The target is an RCK N-terminal domain-containing protein from an unclassified Butyrivibrio.

Target sequence: MDKYDKIINWIYDGSKICTYGWGYLGKKLYVEIPQMFGVKADYICDGDDKKVDEISIDGITPIHKDKLLNMKERTVVFILVDDPYDLQIEQSLKVNEYLLTVSLRELAQMNQIIKAFYGDEIYDLYLNLKDGRE

Starting minibinder: MTRRQIKKLVERLIKILEEVIEYAEKHKMSSRFIDLMERYLEQLEDILEGIDDDDPDDDDVDDEIRDALLRIVDAIMVIIAFFGRRVFRRRNQ

Predicted starting complex, target first:
């Protein structure tokens, strides 16, 4: 099964949703990235326990990395940390088979995937639509 | 961006989402995902109808129609990218 099919199936089959990272990108994107799939984060995680301890957001449970590493139910983890630390985080989470990671670098390839499979025109039209607002 | 360009984008997205839904149903993917795709498809179809009902001599599309598309287009582009390699109804010879 292709990783992208697996991600879709896990998200919509009722897996828990976690965002990993509570720096600039995590704070900026913890709503926006899951919302692209029509879901909300159940958990927010960071490798720094002090950052996790400071999180207070209704409807979201902050969790330490140890809890995530010992998760026993399917959890999709959006890694909201940029290059080069995202790869270290991805590898550290692979020890738990109940975790499925989605990185920002995987999401950032969307424009080239669209061009490859749907043609340049659809992506160009999309960009023109977005630019017309300025 | 002209009315004709916006219409073309909407028509392309409708066709691609129809293929995504067909693929998802065939492969028994999440019903919640399929429901979301059907909701996006309905919104695109409503937008297309609004474009067709507008004055054809006017190159500008109504701001309301443009805003409706802008609210959903980012999510749709992400989804079709995820399915690009598996929506094989493209002529892949």
């Amino acid at each position: 099964m292709d990783k992208y099919d697996k991600i879709i199936n896990w998200i919509y089959d009722g897996s828990k949703i976690c965002t990993y990272g509570w720096g600039y990108l995590g704070k900026k994107l913890y709503v926006e990235i899951p919302q692209m799939f029509g879901v909300k984060a159940d958990y927010i995680c960071d490798g720094d326990d002090k950052k996790v301890d400071e999180i207070s957001i209704d409807g979201i449970t902050p969790i330490h990395k140890d809890k995530l590493l010992n998760m026993k139910e399917r959890t999709v983890v959006f890694i909201l940390v940029d290059d080069p630390y995202d790869l270290q985080i991805e590898q550290s989470l692979k020890v738990n088979e109940y975790l499925l990671t989605v990185s920002l670098r995987e999401l950032a390839q969307m424009n080239q995937i669209i061009k490859a499979f749907y043609g340049d025109e659809i992506y160009d039209l999309y960009l023109n639509l977005k630019d017309g607002r300025e | 961006m002209t009315r004709r360009q916006i219409k073309k984008l909407v028509e392309r997205l409708i066709k691609i989402l129809e293929e995504v839904i067909e693929y998802a149903e065939k492969h028994k993917m999440s019903s919640r995902f399929i429901d979301l795709m059907e909701r996006y498809l309905e919104q695109l179809e409503d937008i297309l109808e609004g474009i067709d009902d507008d004055d054809p001599d006017d190159d500008d599309v109504d701001d309301e129609i443009r805003d409706a598309l802008l609210r959903i287009v980012d999510a749709i582009m992400v989804i079709i990218a995820f399915f690009g390699r598996r929506v094989f109804r493209r002529r892949n010879q």

Every structure and effect described here comes from a model's prediction and assessment of the interface, not from measurement.

The first variant makes p.Arg66Gln in the binder's third helix, where the arginine only grazes target Leu129. Predicted affinity rises, and this becomes the parent sequence. Gln66 rests against target Leu129 and Arg133, while binder Asp63 gains a salt bridge to Arg133. Removing a positive charge probably lets the target's arginine settle closer.

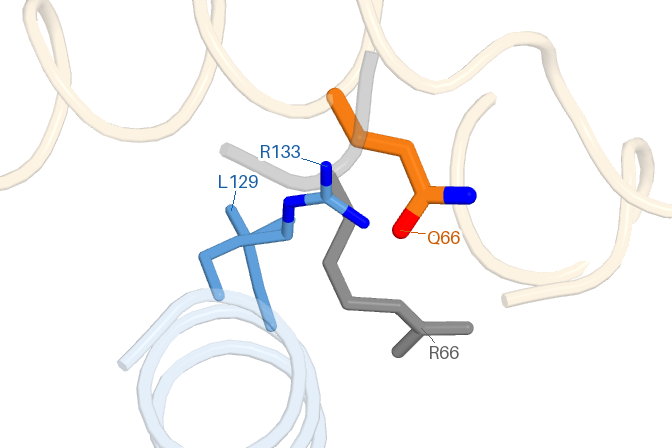
The p.Arg66Gln substitution, with the old side chain in gray, the new in orange, and target Leu129 and Arg133 in blue. Each close-up shows one of several predicted models, with close polar atoms joined by dashes; only those that persist from model to model count as bonds in the text.

One turn along, p.Leu70Glu replaces a leucine lying against target Leu129, Lys130 and Arg133. The substitution is predicted to be harmful and is dropped. Glutamate forms a salt bridge with Arg133 but loses Lys130, suggesting that nonpolar packing is worth more here than another charge pair.

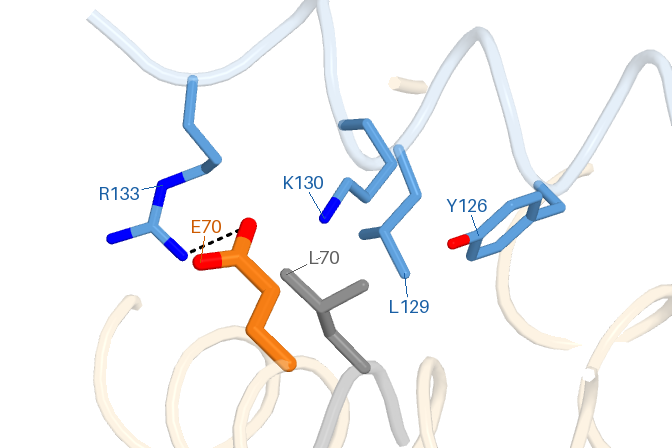
The p.Leu70Glu substitution beside target Tyr126, Leu129, Lys130 and Arg133.

Next come p.Gln5Leu, p.Ile80Val and p.Arg85Leu. Binder Gln5 touches target Leu125, Ile80 meets target Tyr118, and Arg85 reaches target Tyr4, Gln109 and Ile113. This variant is expected to be a weaker binder. Leu5 keeps its contact, but the hydrogen bonds to Tyr118 and Gln109 disappear, which may contribute.

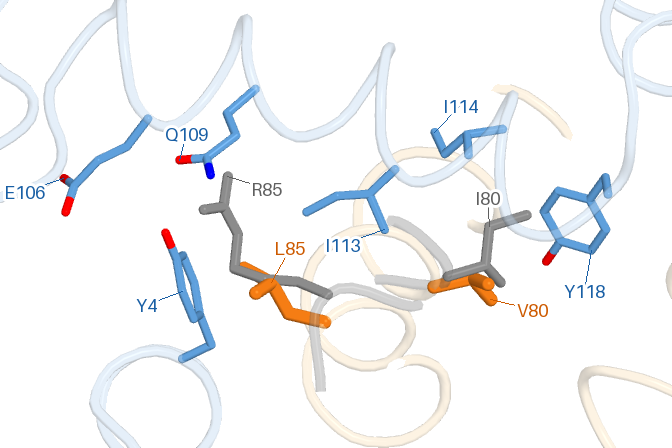
The p.Arg85Leu and p.Ile80Val substitutions with target Tyr4, Gln109, Ile113 and Tyr118.

In the second helix, p.Glu49Ala changes a residue with no lasting target contact. Predicted affinity stays about level, so the parent sequence stands. Alanine is also out of reach, which likely explains the indifference.

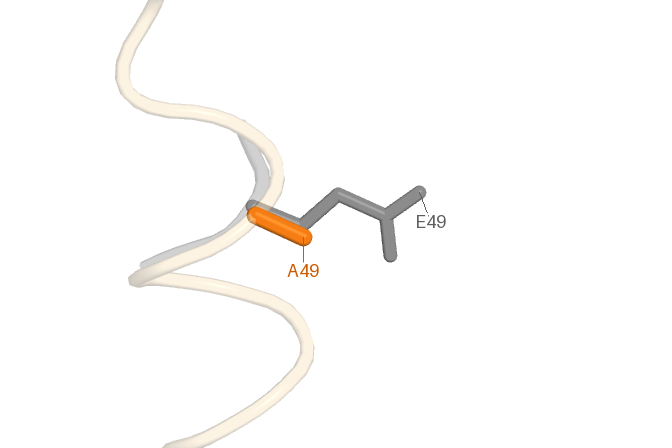
The p.Glu49Ala substitution, with no target residue near enough to draw.

Another variant combines p.Tyr23Asn, p.Ala75Trp and p.Arg85Ile. Binder Tyr23 hydrogen-bonds to target Asp5, Ala75 skims target Met36, and Arg85 meets target Tyr4, Gln109 and Ile113. The set is predicted to be harmless, without a gain, and is not kept. The binder shifts, Trp75 settles among target Ile8, Ile11, Tyr12 and Phe37, and Ile85 finds target Phe117. New packing may offset the lost hydrogen bonds.

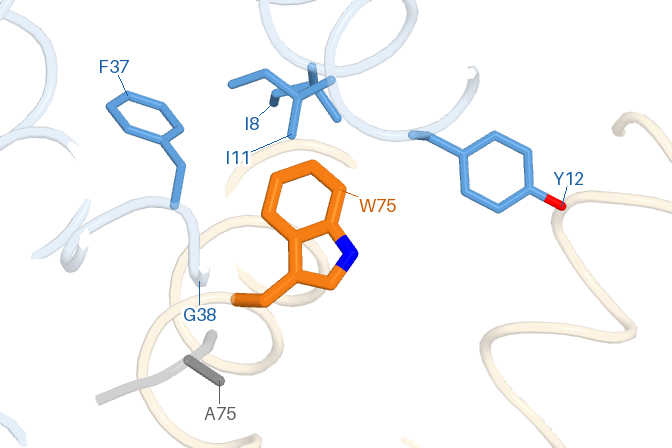
The p.Ala75Trp substitution among target Ile8, Ile11, Tyr12 and Phe37.

Now take p.Ile6Leu, p.Phe82Ile and p.Arg86Tyr. Binder Ile6 hardly reaches target Leu129, Phe82 sits among target Tyr4, Ile7, Ile8, Phe37 and Leu107, and Arg86 pairs with target Asp2 and Asp5. Predicted affinity falls. Ile82 gains target Met110 but loses Ile7, Phe37 and Leu107, while Tyr86 trades salt bridges for a hydrogen bond to Asp2. Either change could be responsible.

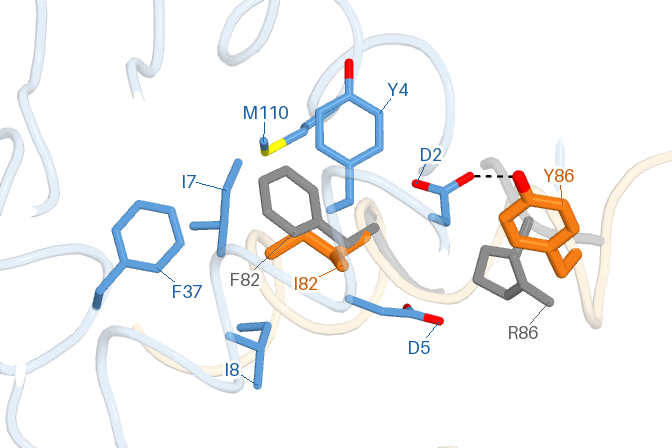
The p.Phe82Ile and p.Arg86Tyr substitutions with target Asp2, Tyr4, Asp5, Ile8 and Phe37.

On its own, p.Phe82Leu removes the ring from that same hydrophobic pocket. By the model, binding is about as likely as before, and the parent sequence stays. Leucine retains target Tyr4, Ile8 and Phe37, so an aromatic ring appears dispensable.

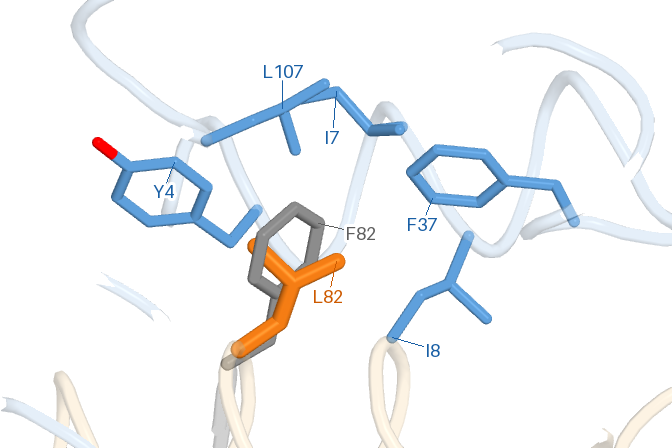
The p.Phe82Leu substitution among target Tyr4, Ile7, Ile8, Phe37 and Leu107.

The next variant joins p.Lys8Phe and p.Ile16Val in the first helix with p.Leu70Glu. Binder Lys8 forms a salt bridge with target Glu121, Ile16 touches target Tyr118, and Leu70 covers target Leu129, Lys130 and Arg133. The model makes it less likely to bind. The binder shifts, and the Glu121 bridge and Ile16's packing are lost. Glu70, already unfavorable alone, is a plausible contributor.

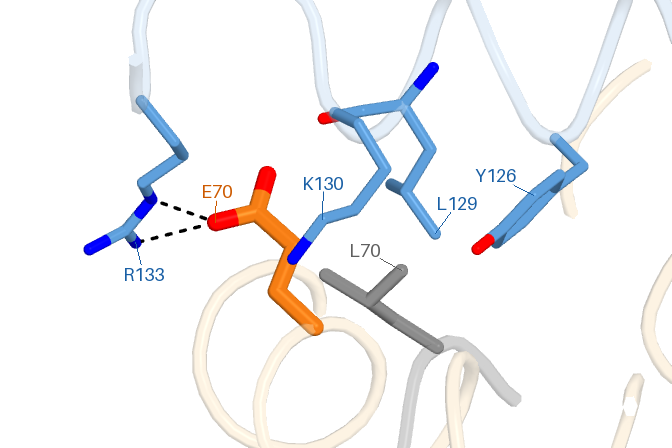
The p.Leu70Glu substitution in this combination, near target Tyr126, Leu129, Lys130 and Arg133.

Within the third helix, p.Gln66Leu, p.Phe82Leu and p.Arg85Pro alter residues facing the target's Leu129 and Arg133, its hydrophobic pocket, and its Ile113 region, respectively. Together they are predicted to be harmful. Both leucines stay engaged, but Pro85 has no steady partner, and binder Ile80 loses its backbone hydrogen bond to target Tyr118. Since Leu82 is tolerated alone, suspicion falls on the other substitutions or the combination.

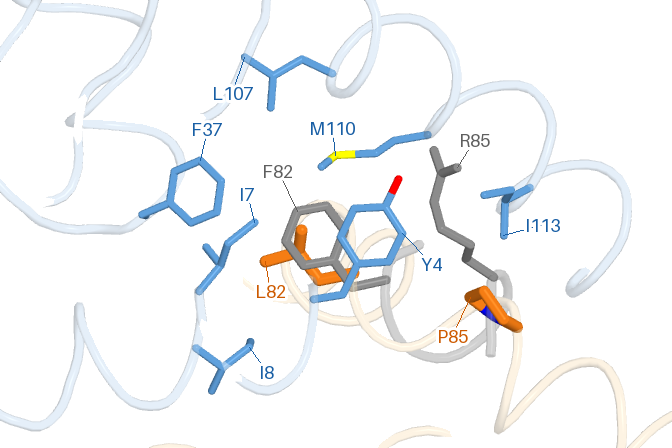
The p.Phe82Leu and p.Arg85Pro substitutions with target Tyr4, Ile8, Phe37, Met110 and Ile113.

With p.Lys8Leu, p.Leu69Met and p.Val87Phe, the outgoing residues touch target Glu121 and Leu125, Leu129, and Phe117, respectively. A weaker binder is expected. Met69 and Phe87 keep their partners, whereas Leu8 loses the salt bridge and only brushes the surface. That loosening may matter, though its effect is not isolated.

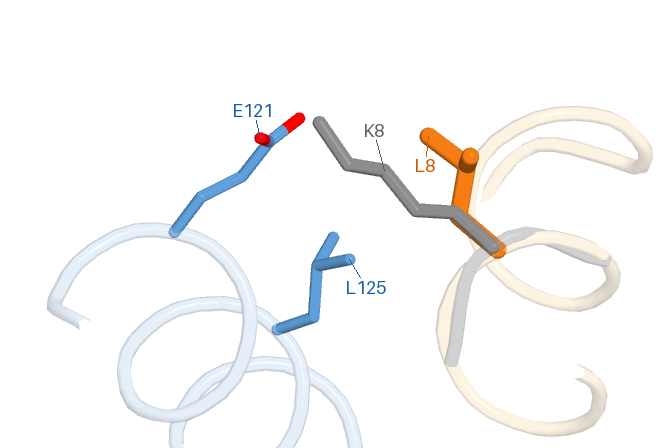
The p.Lys8Leu substitution beside target Glu121 and Leu125.

The pair p.Arg32Val and p.Arg86Tyr replaces one arginine loosely near target Tyr12, Asp13 and Gly14 and another paired with target Asp2 and Asp5. Predicted affinity drops. Val32 leans on Tyr12 and Tyr86 hydrogen-bonds to Asp2, but the salt bridges go, as does binder Ile80's bond to target Tyr118. Tyrosine may suit position 86 poorly, though it has only appeared in company.

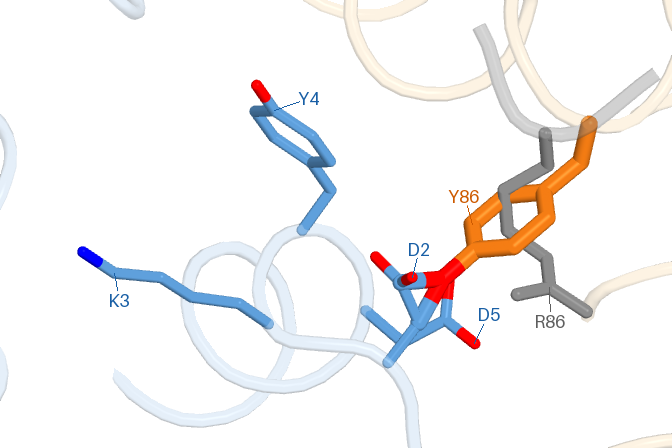
The p.Arg86Tyr substitution near target Asp2, Lys3, Tyr4 and Asp5.

Midway along the third helix, p.Val73Ala and p.Val78Pro change a valine against target Tyr126 and another against target Met36, Phe37 and Met110. This variant is more likely to bind, by the model, and becomes the parent sequence. Both new residues keep the same partners, so the contacts do not explain the gain. Proline usually strains a helix, yet seems to be accommodated here.

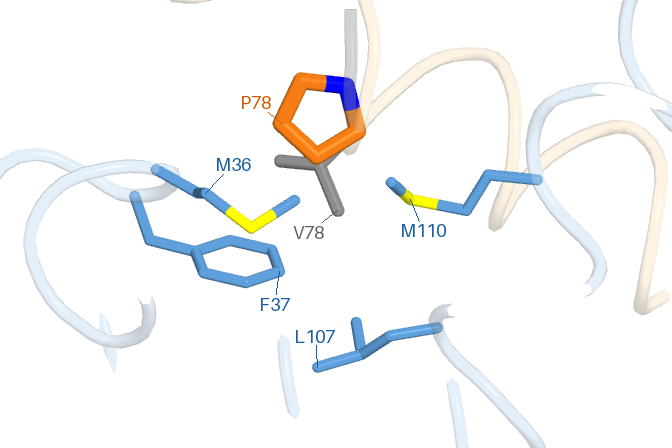
The p.Val78Pro substitution with target Met36, Phe37, Leu107 and Met110.

On this background come p.Ile80Val and p.Arg85Pro. Binder Ile80 contacts target Tyr118, while Arg85 hydrogen-bonds to target Tyr4 and Gln109 and lies along Glu106 and Ile113. The pair is predicted to be harmful. Val80 lacks the backbone bond to Tyr118, Pro85 merely grazes target Phe117, and binder Val87 lets go of that ring. This end of the helix seems to sit more loosely.

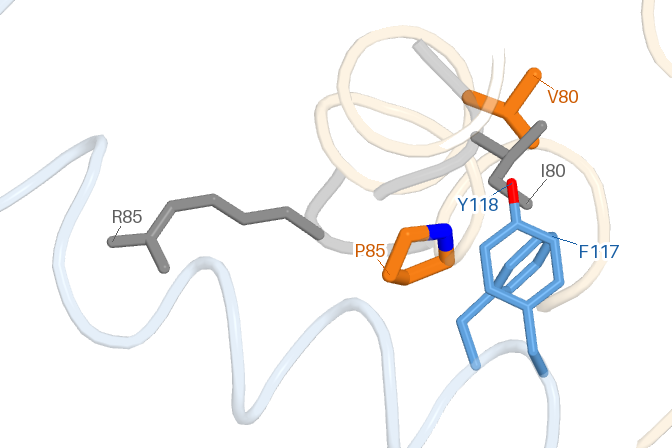
The p.Arg85Pro and p.Ile80Val substitutions near target Phe117 and Tyr118, with the old binder overlaid on the new pose.

The following variant carries p.Asp52Asn, p.Met77Ala and p.Phe88Met. Binder Asp52 has no stable target contact, Met77 touches target Ile114 and Tyr126, and Phe88 meets target Phe117. Predicted affinity rises, and all three are kept. Asn52 remains uninvolved, Ala77 makes little contact, and Met88 reaches target Ile113 and Ala116. Binder Leu9 and Leu13 gain target Tyr126 and Tyr118, respectively, so trimming bulk may let the helices reseat.

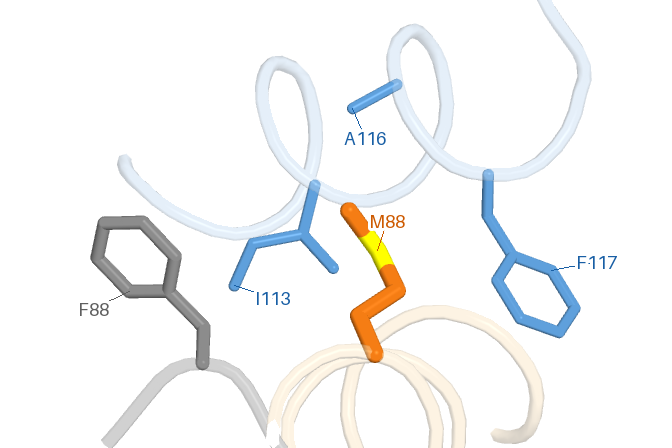
The p.Phe88Met substitution near target Ile113, Ala116 and Phe117, with the old binder overlaid on the new pose.

Next are p.Arg12Gly, p.Phe83Leu and p.Arg85Pro. Binder Arg12 touches target Ile122 and bonds to the backbone of target Phe117, Phe83 has no steady partner, and Arg85 meets target Tyr4, Gln109 and Ile113. The result is expected to be a stronger binder and is the new parent sequence. Gly12 gives up the bond, Leu83 engages target Asp5 and Ile8, and Pro85 holds Ile113. Binder Lys8 and Leu9 regain target Leu125, perhaps because glycine leaves room. Pro85 also appears in less favorable variants, so its effect may depend on context or be outweighed here.

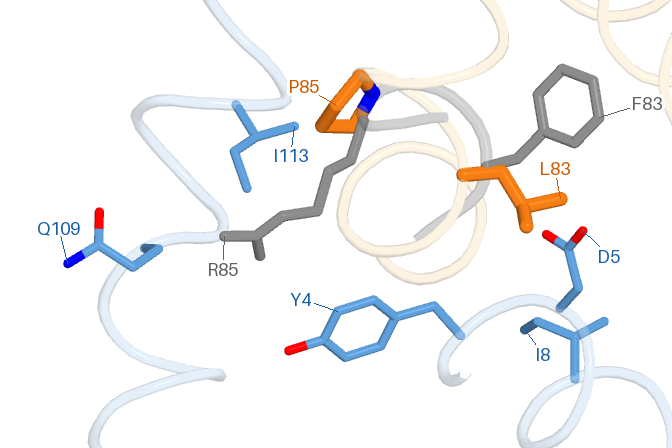
The p.Arg85Pro and p.Phe83Leu substitutions with target Tyr4, Asp5, Ile8, Gln109 and Ile113.

Consider p.Ile16Gly, p.His27Met and p.Arg86Ser. Binder Ile16 rests on target Phe117 and Tyr118, His27 skims target Met1 and Asp5, and Arg86 pairs with target Asp2. The set is predicted to be helpful and is carried forward. Gly16 makes little contact, Met27 packs against target Met1, and Ser86 hydrogen-bonds to Asp2. Binder Arg89 takes over the salt bridge, which may make Arg86 expendable.

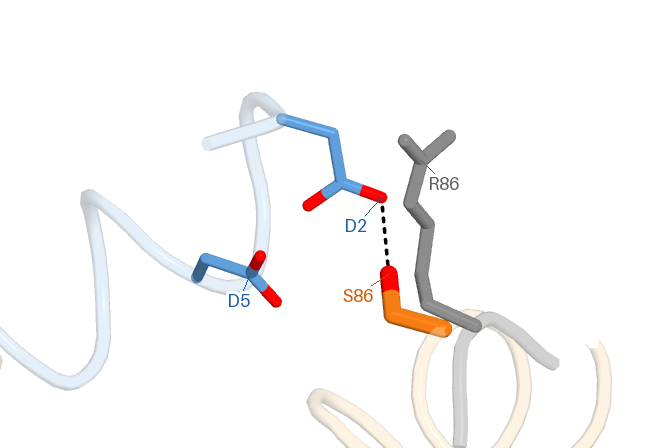
The p.Arg86Ser substitution beside target Asp2 and Asp5.

Of the residues changed by p.Lys8Thr, p.Ser31Asn and p.Asp55Pro, only Lys8 steadily contacts the target, at Glu121 and Leu125. Predicted affinity is essentially unchanged, and the parent sequence remains. Thr8 keeps Leu125, and the others stay clear of the target. The Glu121 salt bridge thus looks optional in this background.

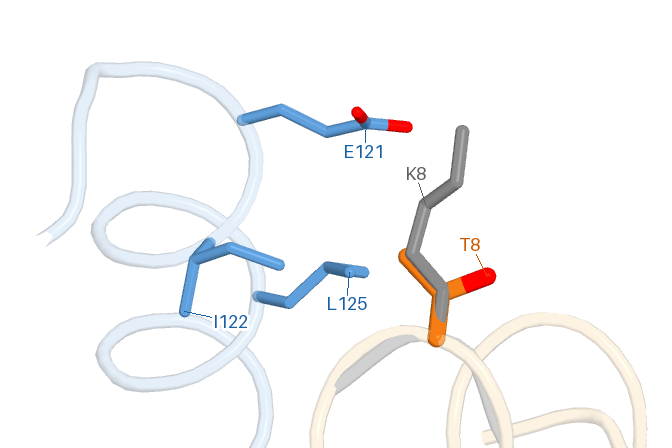
The p.Lys8Thr substitution near target Glu121, Ile122 and Leu125.

A further variant makes p.Ser30Ala, p.Leu69Glu and p.Leu70Ile. Ser30, in a binder loop, hydrogen-bonds to target Asn9 and Asp13. Both leucines touch target Leu129, and Leu70 also reaches Lys130 and Arg133. Predicted affinity falls sharply. Ala30 gains target Tyr12 but loses the Asp13 bond, Glu69 puts a charge against Leu129, and Ile70 retains only Arg133. Disrupted nonpolar packing around Leu129 is a likely cause, though the lost bond may add to it.

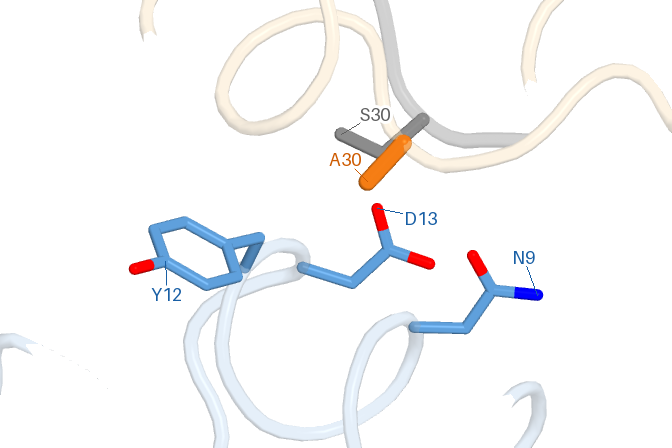
The p.Ser30Ala substitution beside target Asn9, Tyr12 and Asp13.

The best design overall is the parent sequence completed by p.Ile16Gly, p.His27Met and p.Arg86Ser, and it is expected to be a far stronger binder than the start. It also carries p.Arg12Gly, p.Asp52Asn, p.Arg66Gln, p.Val73Ala, p.Met77Ala, p.Val78Pro, p.Phe83Leu, p.Arg85Pro and p.Phe88Met.

Final sequence: MTRRQIKKLVEGLIKGLEEVIEYAEKMKMSSRFIDLMERYLEQLEDILEGINDDDPDDDDVDDEIQDALLRIADAIAPIIAFLGPSVMRRRNQ

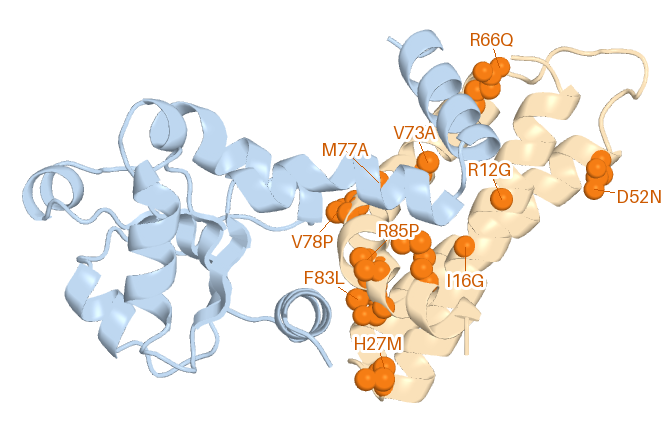
The final complex, with the target in pale blue, the binder in pale orange, and side chains that differ from the start as orange spheres.

Against this target, the predictions favor a largely nonpolar third-helix face. Binder Leu69 and Leu70 cover target Leu129, phenylalanine or leucine at 82 occupies the pocket by target Tyr4, Ile8 and Phe37, and Ile80, Val87 and Met88 gather around target Phe117. From the first helix, Leu9 and Leu13 add packing on target Leu125 and Tyr118. Small residues at binder positions 12, 16, 73 and 77, and proline at 78, are favored too, although each arrives with other substitutions.

Around that face, the predictions favor matched polar groups: neutral Gln66 and acidic Asp63 and Asp67 by target Arg133, Asp74 by target Tyr126 and Lys130, Ser30 by target Asn9 and Asp13, and Ser86 with Arg89 by target Asp2. They argue most directly against arginine at binder position 66 and glutamate at 70. On the evidence of combinations alone, they also discourage glutamate at 69, isoleucine at 70, valine at 80 and tyrosine at 86.